Target, the biotin carboxyl carrier protein of a bacterial acetyl-CoA carboxylase: MREGTVTEMDVAFGSVSIHLSGGSSVQRAQAASETTTSTTAHDIEVAAGEAEHVVTSPMIGTFYASPSPGELAFVEVGDQVEAGQVIGIIEAMKIMNEITADRGGVVTAVLVDSGQAVEYGSPLIRLRAAS

Starting design, a 94-residue minibinder: GPPPGAEYYRQYRERYEELEEAFLAYRENGNRAALEFLLNYFADDEDYEDAARVVRNLERFARDNGLPEEEFRRLERLSRFVEDLRELLREARQ

Predicted complex (target, then binder):
């Protein structure tokens, strides 16, 4: 069985047929254009409110940071991610949905723990524009 | 573009429809495969609580996005369905 956002099962119940399907992707259409010039404090990485973005949950569920227990996390602080790259899984009602970054950047924080309940709008990761 | 969460709204709605079909197959026809499916799907109390939470989230989404009155009536039925399902399965486990 392939892990991911798609699960399909046909079960027959007398004269009733049931199809279980899951899976989805978060549509991202972020076209925010921000100035990336600006002098920043030397040595100090400060969230200066410029070029930072928080990827939020599109749904309620339980967040998982890796494809299965014991495997490497989809992303870690310091990783470069691209728009559409999977950053985690959110599960509810036995549906596993791969959650993707809505823009590219460098992960500056992971704002949610694996196994943590999340809601629509819950912060998941913070990105800084990489260029 | 579509409001955030629209695809997940539809996906969960479809899942509840599948659960309702299984519920009726067991309740009305004694379909044991449907019962086994439901018992495996709702293994502990947390599974019912998740289902109830998801319905409330769907109601919030419908409200925030101005969905038709027909959808709200359907969501009200889903809330009652989750409670009916819990009761039915509790009796089946005896």
């Amino acid at each position: 069985m392939r892990e991911g956002t798609v699960t399909e099962m046909d079960v027959a119940f007398g004269s009733v047929s049931i199809h279980l399907s899951g899976g989805s992707s978060v549509q991202r259409a972020q076209a925010a254009s921000e100035t990336t010039t600006s002098t920043t404090a030397h040595d100090i990485e400060v969230a200066a409110g410029e070029a930072e973005h928080v990827v939020t949950s599109p749904m309620i569920g339980t967040f998982y940071a890796s494809p299965s227990p014991g495997e490497l996390a989809f992303v870690e602080v310091g990783d470069q991610v691209e728009a559409g790259q999977v950053i985690g899984i959110i599960e509810a009602m036995k549906i596993m949905n791969e959650i993707t970054a809505d823009r590219g950047g460098v992960v500056t924080a992971v704002l949610v723990d694996s196994g943590q309940a999340v809601e629509y709008g819950s912060p998941l990761i913070r990105l800084r524009a990489a260029s | 573009g579509p409001p955030p969460g629209a695809e997940y709204y539809r996906q969960y709605r479809e899942r509840y429809e599948e659960l309702e079909e299984a519920f009726l197959a067991y309740r009305e026809n004694g379909n044991r495969a449907a019962l086994e499916f439901l018992l495996n799907y709702f293994a502990d109390d947390e599974d019912y609580e998740d289902a109830a939470r998801v319905v409330r989230n769907l109601e919030r989404f419908a409200r925030d996005n101005g969905l038709p009155e027909e959808e709200f009536r359907r969501l009200e039925r889903l809330s009652r369905f989750v409670e009916d399902l819990r009761e039915l399965l509790r009796e089946a486990r005896q």

The site on the target is built from strand residues Met59, Ile60, Glu91, Ala92, Ile95, Asn97, Glu98 and Ile99, together with loop residues Ala12, Phe13, Gly14, Pro58, Met93, Lys94 and Tyr120. The starting binder cannot be placed on the target with any confidence. All structures here are predicted, and each outcome comes from comparing computed interfaces, with nothing measured.

The first mutant, Y8D/R15E, is predicted to bind worse than the start. Both mutations put acids into the binder's first helix, one replacing an aromatic ring and the other reversing a positive charge. Neither design docks reliably, so there are no contacts to explain the drop.

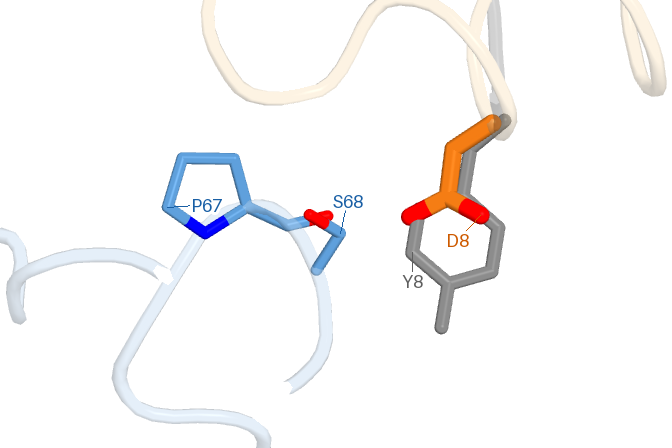
Y8D near target Pro67 and Ser68, with the old binder laid onto the new pose; in the close-ups the old side chain is gray, the new one orange and target residues blue. The close-ups each come from a single predicted structure, whose polar contacts are dashed; the description keeps to bonds found in a majority of the models.

E14M leaves predicted binding about the same. It trades an acid in helix 1 for a flexible, nonpolar side chain, but the binder still finds no definite position on the target.

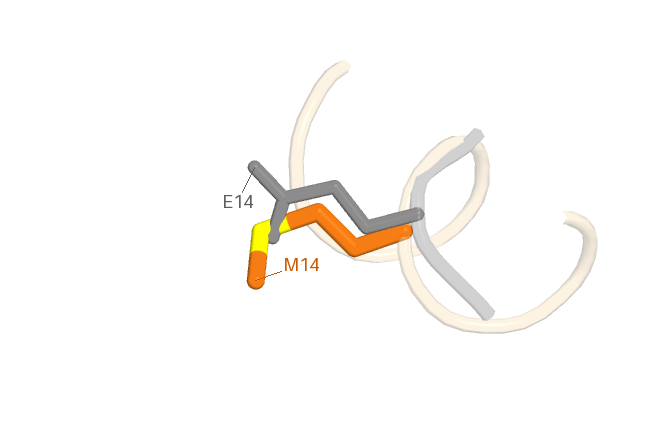
E14M, with no target residue close enough to draw.

A33I also makes little difference to the prediction. Isoleucine adds branched hydrophobic bulk to helix 2, and the placement stays uncertain. The starting sequence remains the best design so far.

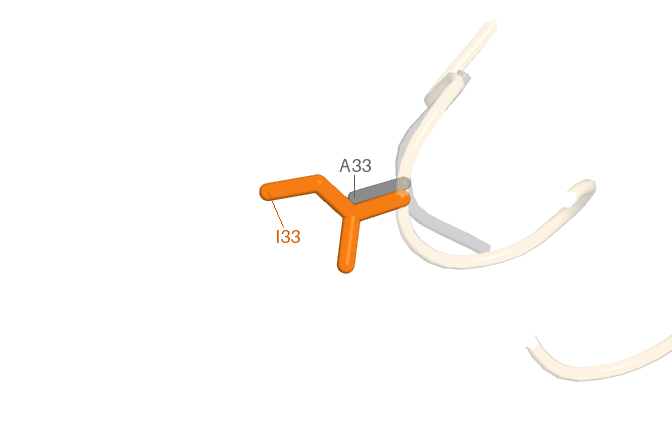
E14's neighbor-free view is matched here by A33I, with no target residue close enough to draw.

With Y8D/A22L, the binder is predicted to bind worse. The aspartate now comes with a larger nonpolar residue further along helix 1, and again no trustworthy pose emerges. Both mutants carrying Asp8 have lost ground, which hints that an acid is unwelcome there, although neither tests it alone.

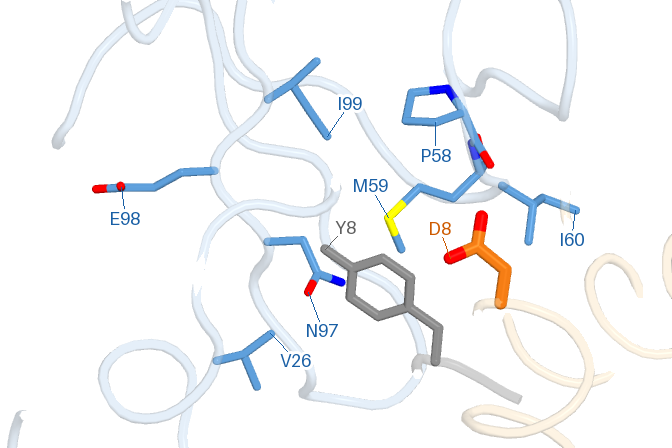
Y8D with target Pro58, Met59, Asn97 and Ile99 among the residues around it.

Q11T/E21S comes out about level with the start in predicted binding. Both mutations shorten polar side chains in helix 1. The new Thr11 rests against target Ile95, while Ser21 has no lasting partner. That contact brings no clear gain, and the pair is dropped.

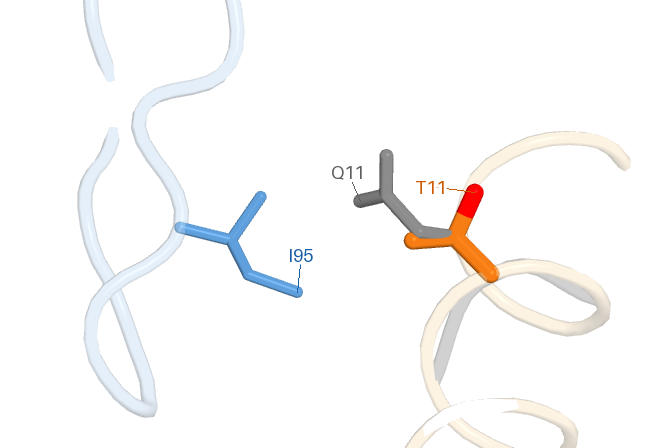
Q11T beside target Ile95.

Y8F/N57F is predicted to bind far better, and becomes the best design so far. The binder now has a defined pose. Phe8, in helix 1, lies against target Pro58, Met59, Asn97 and Ile99, while Phe57, in helix 3, meets target Met59, Ile60 and Tyr120.

One mutation removes a hydroxyl and the other replaces a polar amide with a ring. Both plausibly suit this largely nonpolar surface, where a buried polar group would give up water and might find no hydrogen-bond partner. Since they arrive together, the credit cannot be divided.

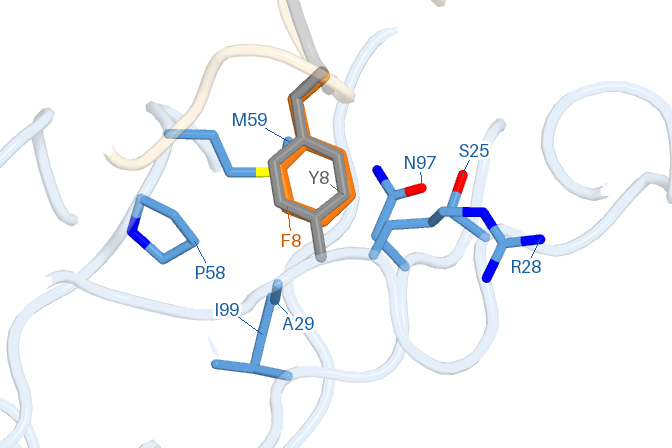
Y8F with target residues including Pro58, Met59, Asn97 and Ile99.

For E7D/F8W, the prediction is far worse binding. Glu7 only brushes target Leu20, and the shorter Asp7 has no regular contact. Of the phenylalanine's partners, Trp8 keeps just Met59.

The binder shifts, letting its Arg15 hydrogen-bond to the backbone of target Met93 and lean on Ile95. However, it loses the hydrogen bonds from its Pro4 backbone to target Tyr120, from Tyr12 to the Ala92 backbone, and from its Asn40 backbone to Lys94. The larger ring may be too bulky for this spot, though Asp7 could contribute.

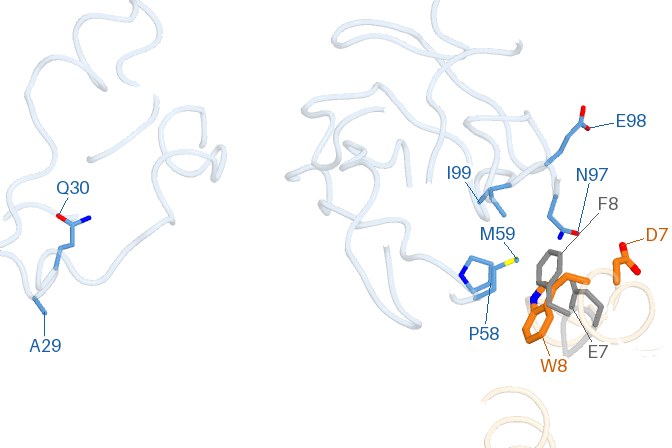
E7D/F8W with target residues including Pro58, Met59, Asn97 and Ile99.

Y9V/E70Q is predicted to bind far worse, and the binder no longer docks convincingly. Neither Tyr9 in helix 1 nor Glu70 in helix 4 has a consistent target contact beforehand, so the contacts don't explain this. Valine is a poorer helix former and might disturb the segment holding Phe8, but that is a guess.

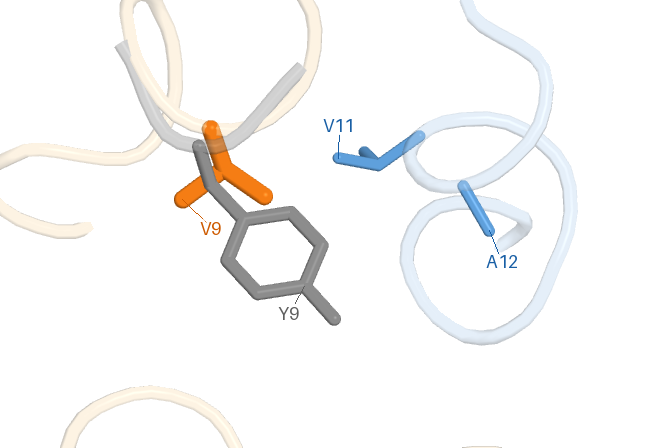
Y9V laid onto the earlier design's pose, near target Val11 and Ala12.

V54I is predicted to bind far worse as well. Val54, in helix 3, sits against target Met93, and with isoleucine there the pose becomes unreliable. The mutation adds only a methylene group, which suggests there is little spare room beside the methionine.

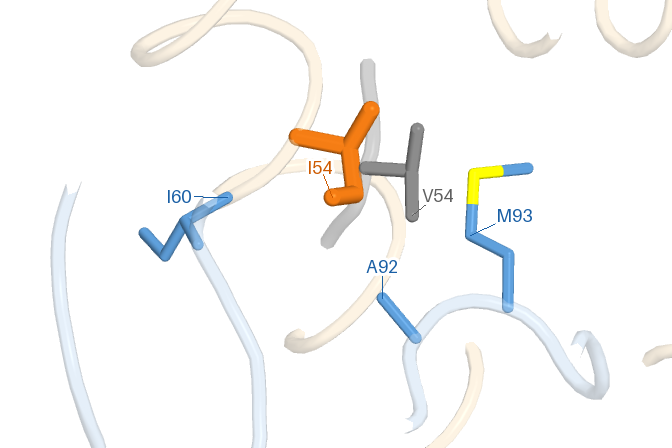
V54I near target Ile60, Ala92 and Met93.

F8L gives far worse predicted binding. The ring that spans target Pro58, Met59, Asn97 and Ile99 is gone, and no dependable pose remains. This mutation stands alone, so it shows that being hydrophobic is not enough at position 8. A branched leucine probably cannot cover the patch as a flat ring does.

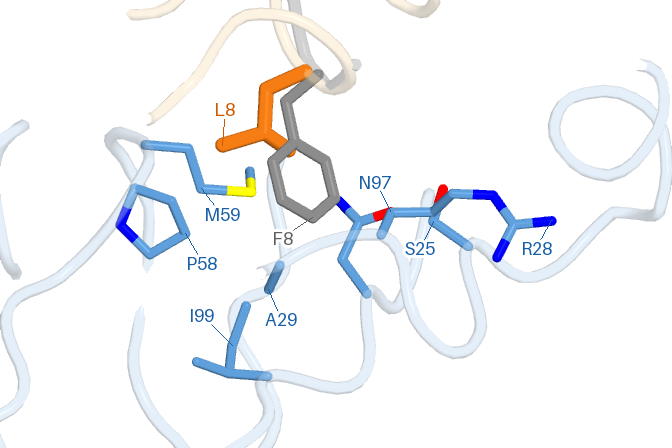
F8L laid onto the earlier design's pose, with target residues including Pro58, Met59, Asn97 and Ile99.

R15L is predicted to bind better and is carried forward, making Y8F/R15L/N57F the best design so far. Arg15, in helix 1, only grazes target Met93 and Ile95, whereas Leu15 settles against Met93. A compact nonpolar side chain is likely a better neighbor for methionine than a long charged one. The gain comes even though the pose moves and the backbones of binder Asn40 and Tyr41 lose their hydrogen bonds to target Lys94.

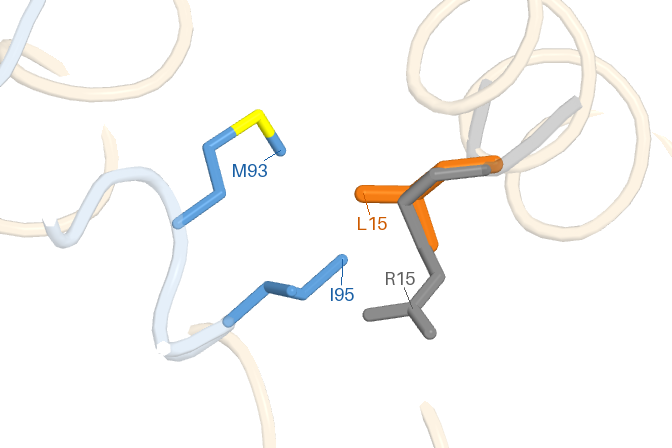
R15L beside target Met93 and Ile95.

G1S has about the same predicted binding as the best design so far and is not kept. Gly1, at the tip of the binder's opening loop, has a glancing contact with target Ser17, and serine makes no persistent one. The pose adjusts and binder Asp50 leaves target Ala92, apparently at little cost.

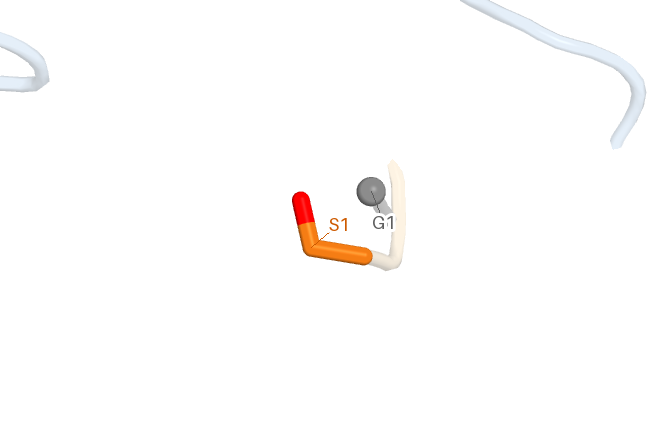
G1S, with no target residue close enough to draw.

F8M is predicted to bind far worse. Methionine still reaches target Pro58, Met59 and Asn97 but misses Ile99, and as the binder moves, its Asp50 stops pressing against target Met93. A thin, flexible chain seems unable to supply the broad, rigid surface of phenylalanine, even while touching much of the same patch.

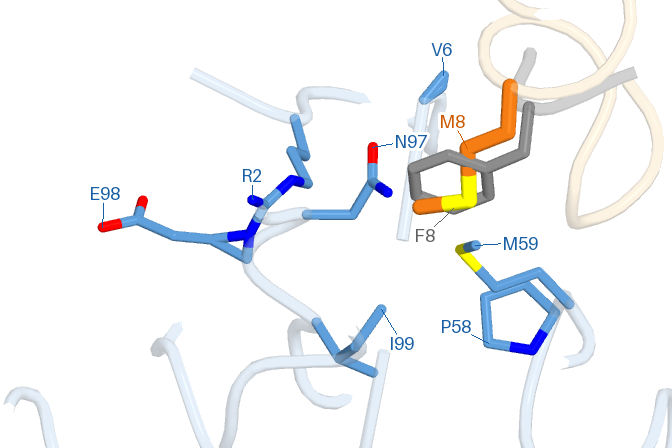
F8M with target residues including Pro58, Met59, Asn97 and Ile99.

V54I, now on the design containing Leu15, is predicted to bind worse. This time a pose survives, though shifted. Ile54 touches target Ala92 as well as Met93, and binder Arg60 gains a hydrogen bond to the backbone of target Tyr120. Extra contacts evidently need not mean a better fit. Taken with the earlier attempt, this suggests that isoleucine nudges helix 3 out of its preferred position.

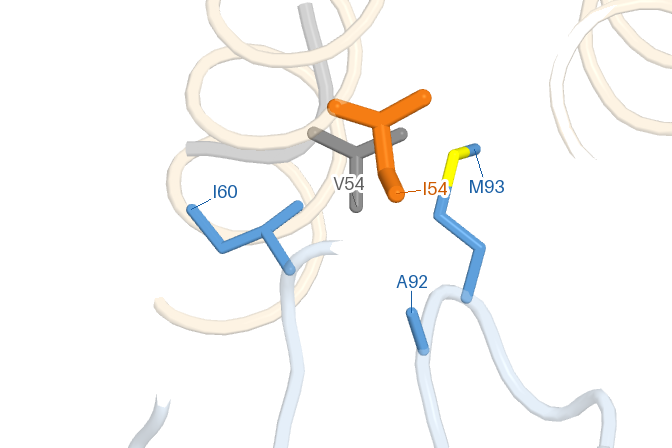
V54I on the Leu15 design, near target Ile60, Ala92 and Met93.

The mutant G1E/L19E is predicted to bind far worse, and its placement becomes uncertain. Beforehand, Gly1 skims target Ser17 and Leu19, in helix 1, lies at the edge of target Met93. Putting a charge near that methionine may be costly, and Leu19 may also support the binder's fold, but the two glutamates are not tested separately.

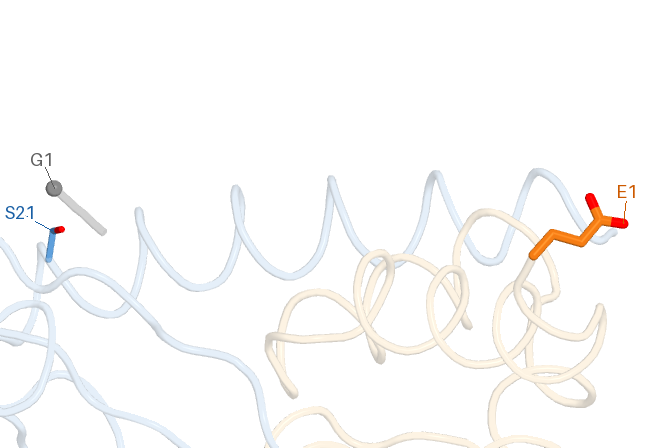
G1E laid onto the earlier design's pose, near target Ser21.

A33E is predicted to bind better, and joins the other three mutations in the best design so far. Neither alanine nor glutamate at this helix 2 position holds a contact with the target. The pose does shift, but the contacts offer no explanation for the gain, so the effect is presumably indirect.

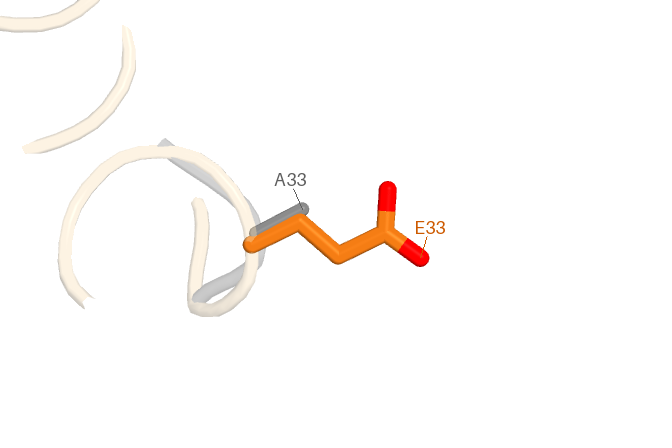
A33E, with no target residue close enough to draw.

With G5P, far worse binding is predicted. Glycine and proline both make only light contact with target Pro58, and the losses appear elsewhere. The binder's Pro4 backbone gives up its hydrogen bond to target Tyr120, Phe8 leaves Ile99, and Asp50 no longer lies against Met93. Proline restricts the backbone where glycine leaves it free, so it probably reshapes the loop leading into helix 1.

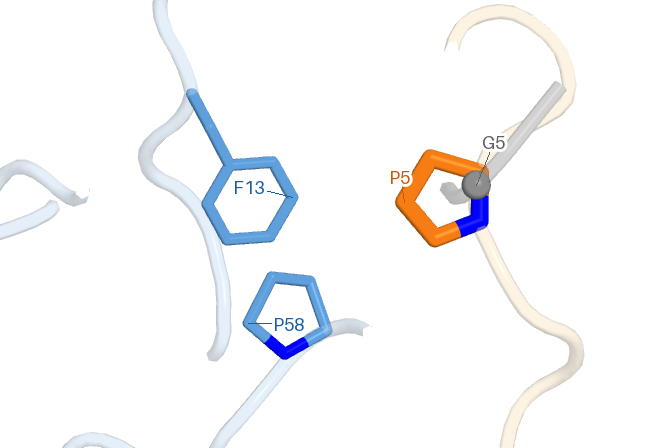
G5P near target Phe13 and Pro58.

F8I/Y16N is predicted to bind worse. Ile8 keeps target Pro58 and Met59 but falls short of Asn97 and Ile99. Asn16, also in helix 1, still touches target Met93 as the tyrosine does, with a smaller and more polar side chain. In the shifted pose, the binder's Tyr41 backbone regains its hydrogen bond to target Lys94, while Gln11 loses its bond to Asn97. The drop fits the other replacements of Phe8, but losing the ring at position 16 may matter too.

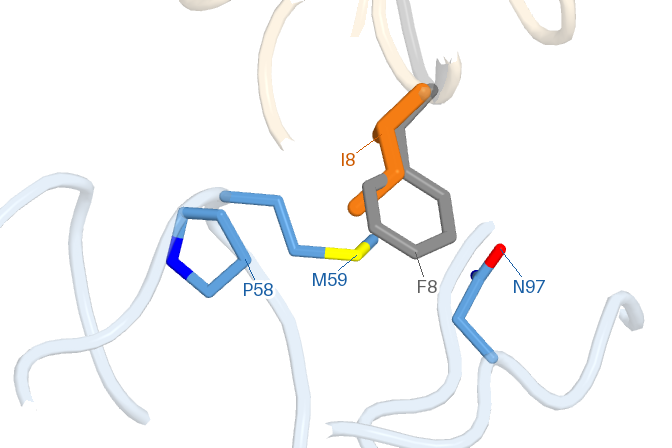
F8I with target Pro58, Met59 and Asn97.

The best design overall is Y8F/R15L/A33E/N57F. It is predicted to bind far better than the start, and its interface is modelled with confidence.

Final sequence: GPPPGAEFYRQYRELYEELEEAFLAYRENGNREALEFLLNYFADDEDYEDAARVVRFLERFARDNGLPEEEFRRLERLSRFVEDLRELLREARQ

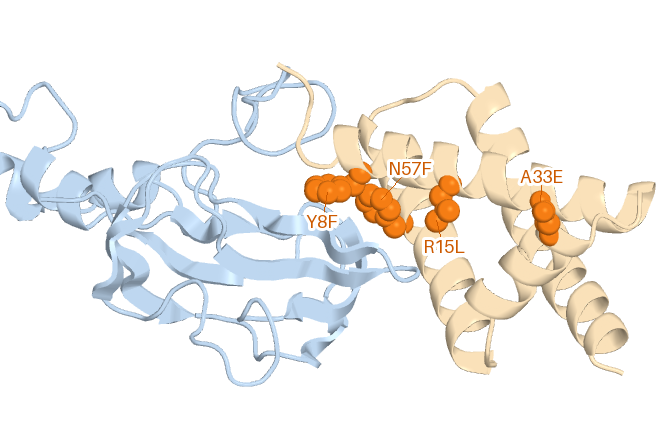
The whole final complex, with the target pale blue, the binder pale orange and the side chains that differ from the start as orange spheres.

For this target, the predictions favor well-fitted nonpolar side chains around two methionines. Target Met59 is flanked by binder Phe8, which extends over Pro58, Asn97 and Ile99, and Phe57, which also covers Ile60 and Tyr120. Position 8 does best with phenylalanine: leucine and methionine fall well short on their own, and tryptophan and isoleucine lose in combination with other mutations. A ring also looks suitable at 57, though it is never tested alone.

Target Met93 is surrounded by binder Tyr12, Leu15, Tyr16, Tyr41, Asp50, Ala51 and Val54. Here the predictions prefer leucine to arginine at 15, and valine to the larger isoleucine at 54. Tyr12 links the two regions by touching both methionines and hydrogen-bonding to target Asn97 and the Ala92 backbone.

Several other contacts complete the modelled interface, though their individual worth is untested. Binder Gln11 hydrogen-bonds to target Asn97, Tyr41 and Asp50 bond to the Met93 backbone, and Asp47 forms a salt bridge with Lys94. Asp50 also sits near the like charge of target Glu91. Binder Pro3, Ala6 and Phe61 gather around target Phe13, while Arg60, Phe61 and the Pro4 backbone engage Tyr120.

The predictions also favor keeping glycine at 5 and, for reasons the contacts don't reveal, glutamate at 33. They argue against stiffening the opening loop with another proline, changing the size or shape of the ring at 8, adding bulk at 54 and, more tentatively, placing new charges beside target Met93.